User: The target is an RNA polymerase sigma-70 region 2 domain-containing protein from Nocardioides, and the binder is a nanobody. Residues are numbered sequentially along each chain.

Target sequence: MPQMASGRAPVALRAVSGDERRHDELEHLLVRSGRGDVDAFTELYDHLAPRVFGLVTRLVPDPAASEAITCEAFVDAWRRSASYDPERCSATAWVLVVAHRLAVRAARA

Starting binder sequence: QVQLVESGGGLVQPGGSLRLSCAASGSLFEYLSQGWYRQAPGKQRELVAHISSRGSTNYADSVKGRFTISRDNAKNTVYLQMNSLKPEDTAVYYCNESLYKPPGGLPDDGEIFNSWGQGTQVTVSS

Here is the predicted structure of the unmutated complex.
Amino acid sequence: MPQMASGRAPVALRAVSGDERRHDELEHLLVRSGRGDVDAFTELYDHLAPRVFGLVTRLVPDPAASEAITCEAFVDAWRRSASYDPERCSATAWVLVVAHRLAVRAARA
Amino acid sequence: QVQLVESGGGLVQPGGSLRLSCAASGSLFEYLSQGWYRQAPGKQRELVAHISSRGSTNYADSVKGRFTISRDNAKNTVYLQMNSLKPEDTAVYYCNESLYKPPGGLPDDGEIFNSWGQGTQVTVSS
């Protein structure tokens, strides 16, 4: 019996191209999040969380604190998402600025 | 606390060139937009050139073909190459870094990230 020796869940392998979504797609997800679409926000989180965590860790190196601040950043992004305007900035930049503000505050505390 | 430090201004003859630099201290430079604005005595601050995080540029009509904005993400620095300078280019030049793409005016001063330098004087005079 062939092992799952390549080691991956079939869904993860089939979705590899989807993980490199265009910036337009992230903008649509954030706009839909602002309209209350939790599934869109979950998908946005899946795409952006590693980058947000990387940014936060550079400012607040403690892993437990970094994880907590990253979670707070996405909660805050959800609460503010109704005000997001894709004509004025990218979704990635918008979320990173929200996270940056929280991480800076935590680093000063 | 993003600090923006402009340099490269000075006195130059008409037809001359200057290169302005703006060094940013923040960790978000590559994700933000940068721009150069100027203010002549008795006038409102106006957009000169803007560059998005992805490298798209926009210029005021009065400087198109003479000025070039560029960015270097490795150095967190934005540049303005100013050629064929005219007396009407005399102004204080300000560097800006912001989340928002300006719609042809000054960046929004809302609660979202927006930083300004202290300015560098450019004087074009015979």

Every structure and every effect on binding discussed here is the output of a structure prediction model, not a laboratory measurement. The first mutant carries Y100W and E111Y, both in CDR3. Up, down, or flat: predicted binding after this pair?

Expert: Down, and by a large margin in the prediction, so the start remains the best design so far. Before the edits, the binder's Y100 packs against the target's R88 and C89, while E111 forms a salt bridge with R80 and its backbone H-bonds to R101. Neither W100 nor Y111 is placed with confidence, so their new contacts can't be read. W is bulkier than Y and may not fit in the same space, but the pair was only tried together and the blame can't be divided.

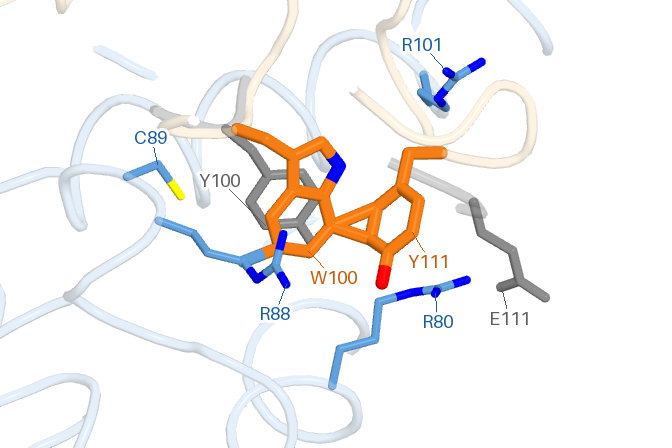
Close-up of Y100W and E111Y, with the old side chains in gray, the new ones in orange, and the target's R80, R88, C89 and R101 in blue. Each close-up shows one of several predicted models, with close polar atoms joined by dashes; the description keeps to bonds found in a majority of the models.

User: Next, R54S in CDR2 together with P103R in CDR3. What does this pair do to the predicted strength of the complex?

Expert: It strengthens it, by prediction, and both edits carry forward into the best design so far. R54 H-bonds to the target's H23 and packs on it; S54 has no lasting contact. P103 touches nothing steadily, whereas R103 lies along the target's R88 despite the matching positive charge. Nearby, K101 gains a backbone H-bond to R88, while K101 and D108 lose their packing on that residue. A plausible reading is that R103's long side chain adds enough contact to outweigh the repulsion, though the two edits aren't separated here.

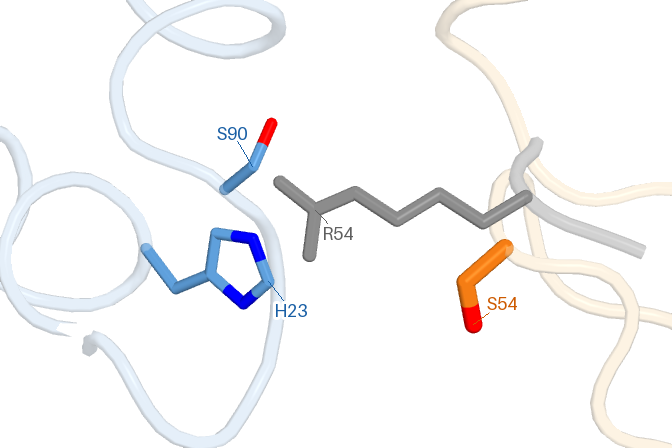
Close-up of R54S, with the target's H23 and S90.

User: Now I112V and F113L, neighbors in CDR3. Following these edits, how does the binder compare with the best design so far in its predicted binding to the target?

Expert: It is predicted to bind worse, so I112 and F113 stay. Both originally pack on the target's V97. V112 makes only slight contact with V97 and R101; L113 still rests on V97. Away from the edits, the binder's L99 loses its packing on W94. Both replacements are smaller, so they probably fill the greasy surface less well, but how much each one costs is unknown.

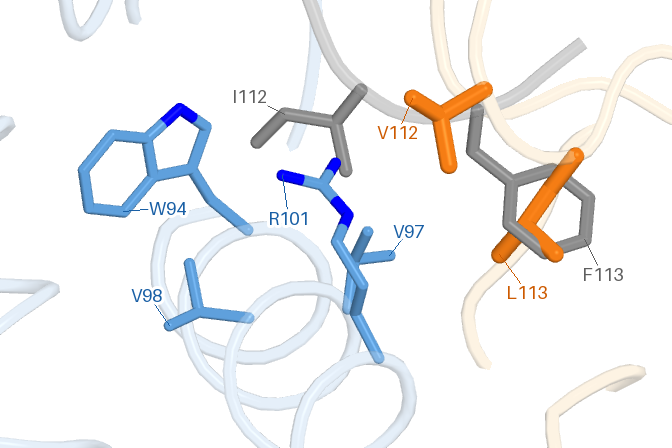
Close-up of I112V and F113L, with the target's W94, V97, V98 and R101.

User: What happens to predicted binding if we go with I112L in CDR3?

Expert: It improves in the prediction, and L112 joins the best design so far. I112 packs on the target's V97; L112 packs on R101 instead, and the binder's L28 picks up contact with L96. L and I are equally greasy and the same size, differing only in where they branch. That suggests shape matters here, and since this is a single edit, the predicted gain belongs to it.

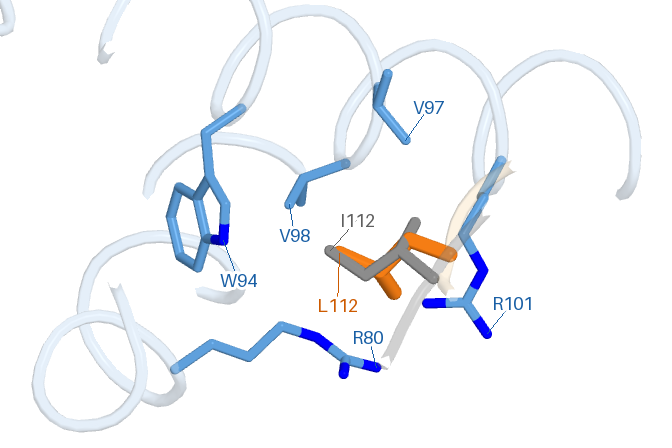
Close-up of I112L, with the target's R80, W94, V97, V98 and R101.

User: Then Y31R in CDR1 with Y100K in CDR3. Up, down, or flat?

Expert: Down, with a large predicted loss; the best design so far is unchanged. Y31 packs on the target's T92, A93 and L96. Y100 packs on R88, C89 and W94, and also H-bonds to W94. Neither R31 nor K100 has a confident position in the model. Both edits bring positive charge to a surface that already carries R51 and R88, so repulsion is a likely contributor, but the pair doesn't show which edit hurts more.

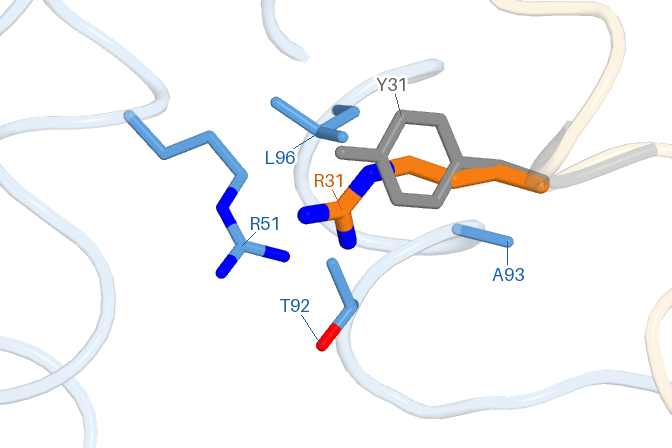
Close-up of Y31R, laid onto the earlier design's pose, with the target's R51, T92, A93 and L96.

User: Take position 31 alone, then: Y31K. What does it do to the predicted strength of the complex?

Expert: It weakens it, according to the model, and Y31 stays. K31 keeps its packing on the target's A93 but loses T92 and L96, and its positive charge sits close to R51. Trading an aromatic ring for a charged chain beside a like charge probably explains the loss. As a single edit, it shows that K is a poor substitute for Y here, at least by prediction.

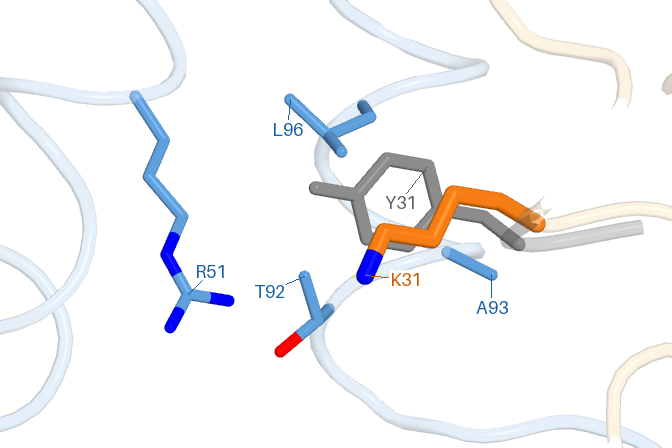
Close-up of Y31K, with the target's R51, T92, A93 and L96.

User: The next mutant combines K101W and L112I, both in CDR3. How does it compare with the best design so far?

Expert: It is expected to bind worse, so K101 and L112 are kept. K101 packs on the target's R88 and holds it through backbone H-bonds. W101 keeps those backbone bonds but loses the packing. I112 swings back to V97 and gives up R101. Since L112I simply undoes an edit that helped on its own, it likely accounts for some of the loss; what W101 adds is unclear.

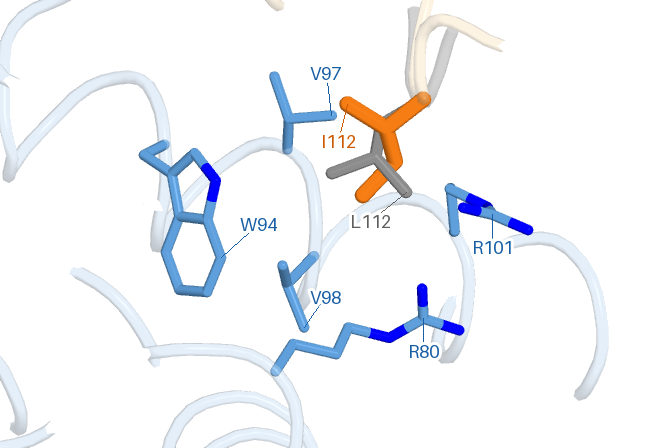
Close-up of L112I, with the target's R80, W94, V97, V98 and R101.

User: What happens to predicted binding with L99Y, also in CDR3?

Expert: It gets much weaker in the prediction, and L99 stays. L99 packs on the target's C89, A93, W94 and V97; Y99 holds only C89 and V97. The disturbance spreads: L28 loses L96, Y31 loses A93, and K101 trades its backbone H-bond to R88 for packing on C89 and a side-chain H-bond to the backbone of P86. Y is larger and more polar than L, so it probably suits this greasy spot poorly.

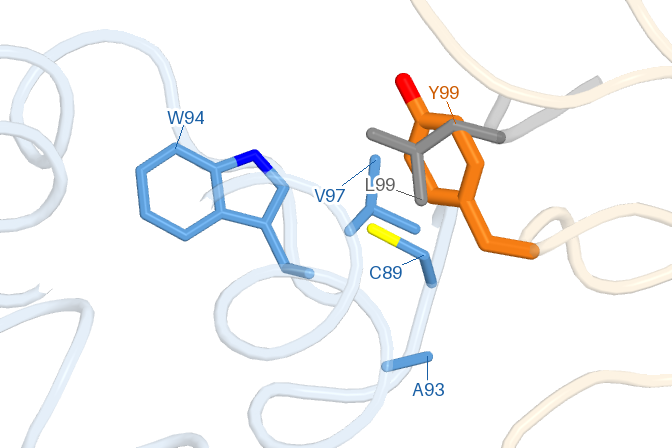
Close-up of L99Y, with the target's C89, A93, W94 and V97.

User: Now S54R in CDR2, which restores the starting residue, along with E111D in CDR3. Up, down, or flat?

Expert: Up, by prediction, and both edits enter the best design so far. S54 makes no steady contact, while R54 again packs on the target's H23 and H-bonds to it. E111 has a salt bridge with R88 in this design; D111, one carbon shorter, has no steady contact. The regained contact at H23 may outweigh that lost bridge, but the edits came together, so this remains a guess.

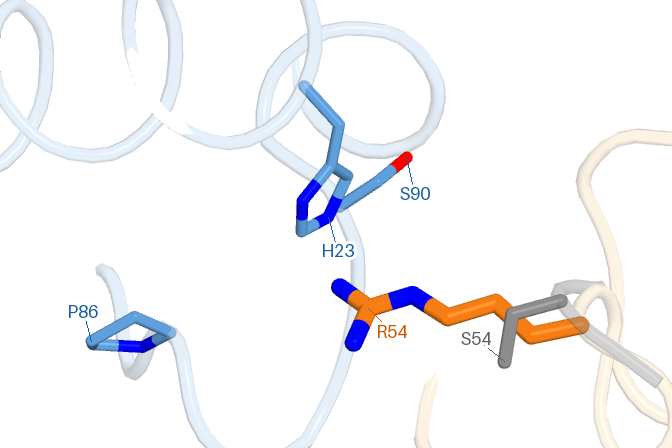
Close-up of S54R, with the target's H23, P86 and S90.

User: Next come D108R and F113D, both in CDR3. What do they do to the predicted strength of the complex?

Expert: They weaken it greatly in the model, so D108 and F113 remain. The binder's D108 forms a salt bridge with the target's R88; the replacement R108 puts like charge beside it. D113 still touches V97, as F113 does. D111 takes up a salt bridge with R88, but L112 loses its packing on W94 and its backbone H-bond to R101. Swapping attraction for repulsion at R88, and a ring for a charged group against V97, are both reasonable suspects.

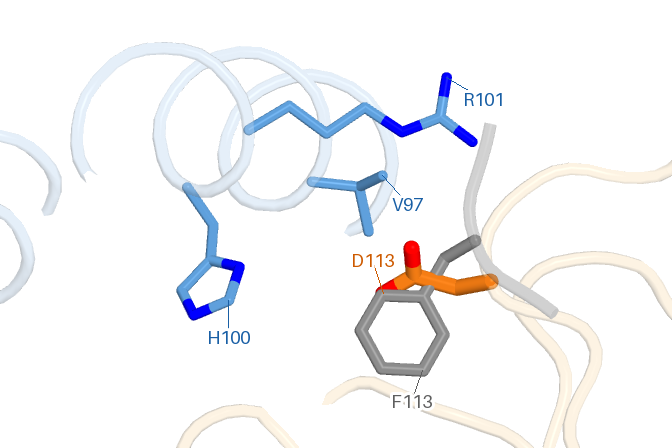
Close-up of F113D, with the target's V97, H100 and R101.

User: F113Y, then, on its own. How does the binder compare with the best design so far?

Expert: It is predicted to bind comparably, so the edit is not carried forward. F113 and Y113 both pack on the target's V97. Y keeps the aromatic ring and adds only a hydroxyl, which probably explains why so little changes.

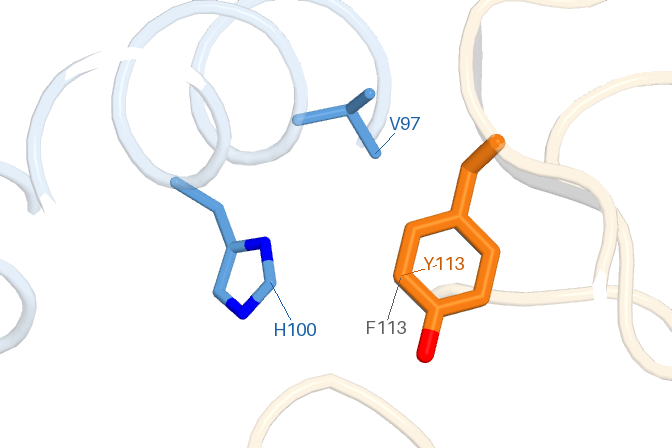
Close-up of F113Y, with the target's V97 and H100.

User: What happens to predicted binding if we go with S27D in CDR1 and D108S in CDR3?

Expert: Nothing much; it is roughly unchanged in the prediction, and neither edit is kept. S27 only grazes the target's L55 and R58. D27 packs on both and forms a salt bridge with R58. Meanwhile, S108 loses the salt bridge that D108 makes with R88. One charge pair gained and another lost may cancel out, though the separate effects weren't tested.

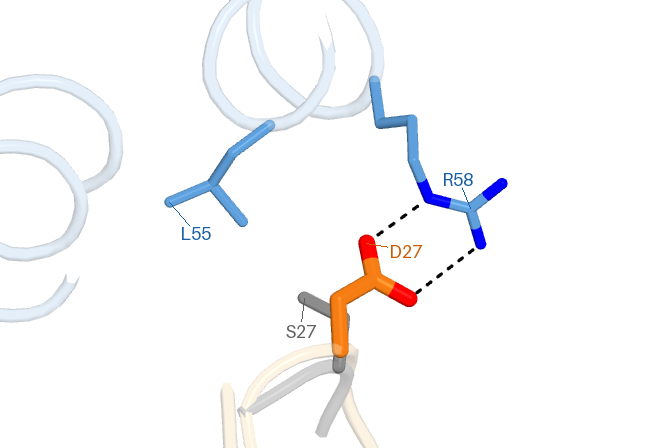
Close-up of S27D, with the target's L55 and R58.

User: Now S52T in CDR2 and Y100L in CDR3. Up, down, or flat?

Expert: Up, by prediction, and both edits join the best design so far. The contacts don't explain why. Neither S52 nor T52 touches the target steadily, and L100 packs on the target's R88 and C89 just as Y100 does. L112 even loses its packing on W94. The credit can't be assigned to either edit.

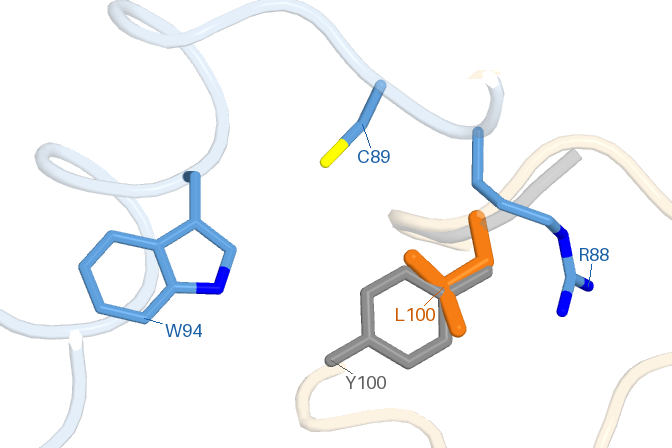
Close-up of Y100L, with the target's R88, C89 and W94.

User: S27P and L32F, both in CDR1. What do they do to the predicted strength of the complex?

Expert: They weaken it greatly, according to the model, and are dropped. Locally, contact seems to grow: S27 brushes L55 and R58 while P27 packs on the target's H100, and L32 brushes V97 while F32 packs on it. Elsewhere, though, L28 loses L55, L99 loses W94, and L112 loses its backbone H-bond to R101. P is rigid and F is bulky, so one or both may shift the loop and spoil better contacts.

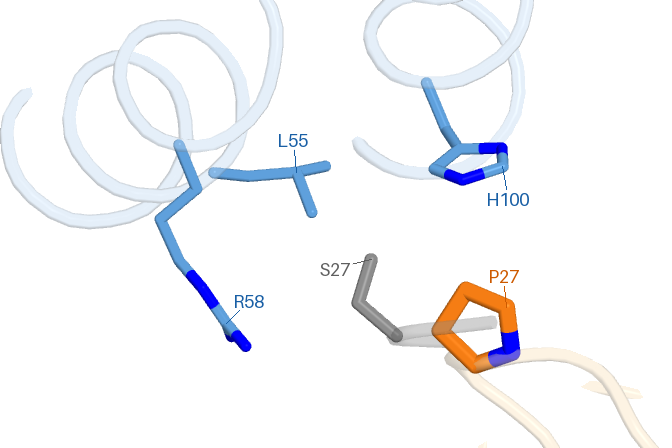
Close-up of S27P, with the target's L55, R58 and H100.

User: Next, R54M in CDR2 with L99W in CDR3. How does this mutant compare?

Expert: It is predicted to bind far worse, so R54 and L99 stay. In this design R54 makes only light contact with the target's E20 and H23; M54 packs on E27, C89 and S90. L99 packs on C89, A93, W94 and V97. W99 keeps W94 and V97, adds R80, and H-bonds through its side chain to the backbone of A93. L112 also gains V97 and V98, yet L28 loses L55 and L96, and D108 loses its salt bridge with R88. W's bulk may force that rearrangement, though R54M could share the blame.

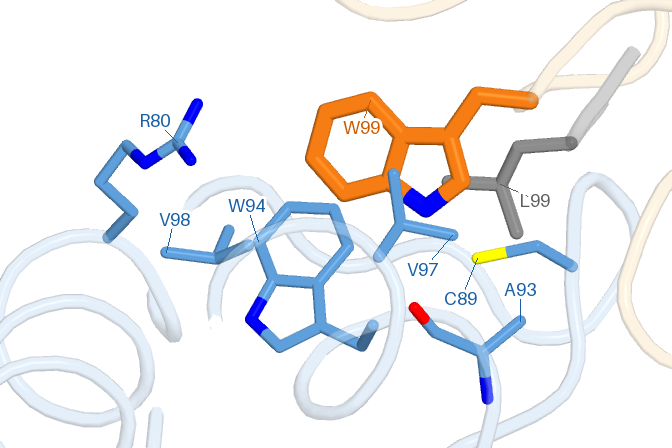
Close-up of L99W, with the target's R80, C89, A93, W94, V97 and V98.

User: What happens to predicted binding with L100Q and L112F, both in CDR3?

Expert: It becomes much weaker in the prediction, and both leucines stay. Q100 packs on the target's R88 and C89, as L100 does. F112 keeps the packing on R101 and the backbone H-bond to it, and adds V98. The losses lie elsewhere: L28 comes off L55 and F113 comes off V97. F is larger than L and may push its neighbors aside, but the polar Q could matter too.

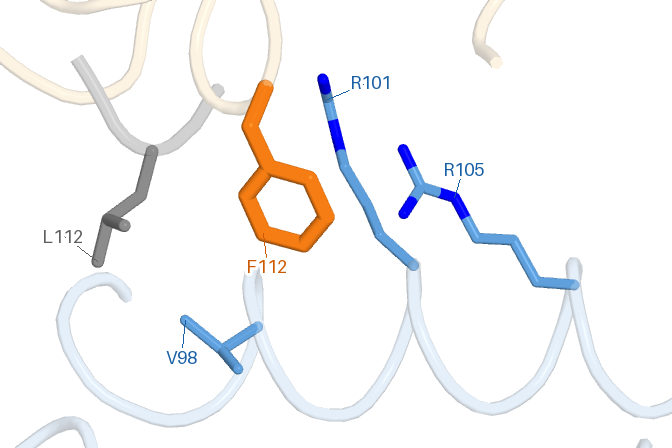
Close-up of L112F, with the old binder laid onto the new pose and the target's V98, R101 and R105.

User: And L112G alone? Up, down, or flat?

Expert: Down, with a large predicted loss, so L112 stays. L112 packs on the target's R101 and H-bonds to it through its backbone; G112 has no steady contact at all. G has no side chain to pack with, which probably accounts for much of the loss. This is a single edit, so the predicted drop is its own.

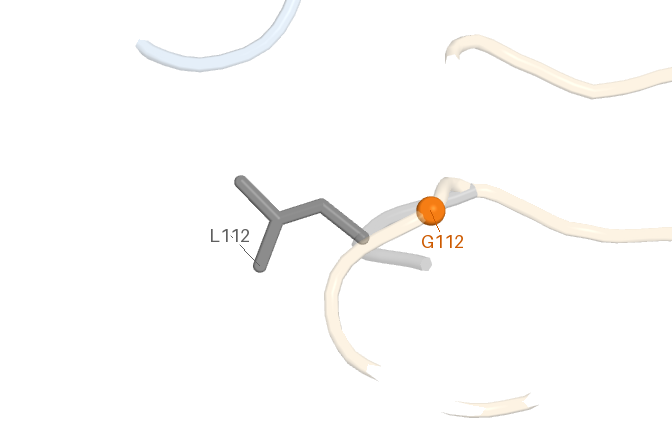
Close-up of L112G, with the old binder laid onto the new pose and no target residue close enough to be drawn.

User: Which design ends up as the overall best?

Expert: The one carrying S52T, Y100L, P103R, E111D and I112L relative to the start, with R54 back in place. It is predicted to bind far better than the starting design, with a confidently modelled interface.

Final binder sequence: QVQLVESGGGLVQPGGSLRLSCAASGSLFEYLSQGWYRQAPGKQRELVAHITSRGSTNYADSVKGRFTISRDNAKNTVYLQMNSLKPEDTAVYYCNESLLKPRGGLPDDGDLFNSWGQGTQVTVSS

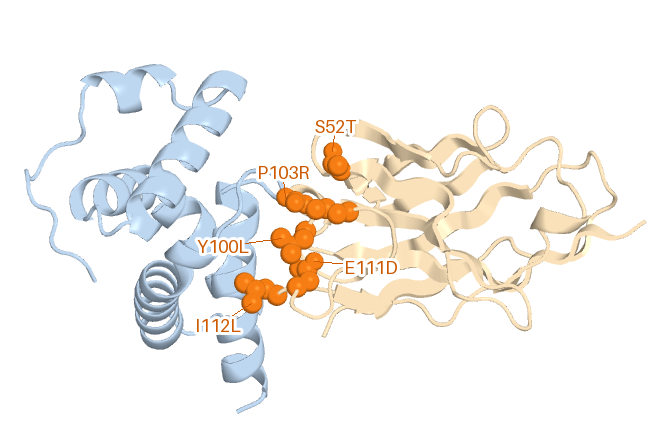
The whole final complex, with the target in pale blue, the binder in pale orange, and the side chains that differ from the start as orange spheres.

User: So what does this target want from a binder?

Expert: The predictions favor a greasy core flanked by well-placed charge. In the core, L28 lies against the target's L55, L96, V97 and H100, and L99 against C89, A93, W94 and V97. L28 was never edited, so its importance is inferred from its contacts. At 99, Y alone is predicted to be much worse, and W also fares badly, though alongside R54M.

Position 112 favors L. I is predicted to be weaker in a direct comparison and G much weaker, while V and F appear only in losing pairs. Position 113 favors an aromatic ring: F and Y come out alike, and L and D appear only in losing pairs. Position 31 favors Y over K, and R does no better in its pair.

Around the target's R88, a negative charge at 108 looks useful, but the evidence is mixed: D108R is part of a large predicted loss, while D108S alongside S27D costs nothing noticeable. K101 holds R88 largely through its backbone. L100 arrives with a predicted gain and R103 with another, each in a pair, so their own shares are uncertain. The same goes for R54 and D111.

What to avoid, by these predictions, is extra positive charge near R51 or R88, with R103 as a reminder that this isn't absolute. Avoid oversized or polar replacements for L99, and loss of the side chain at 112. Be wary, too, of judging an edit by its local contacts alone: several mutants gain contact at the edited site and are still predicted to bind much worse.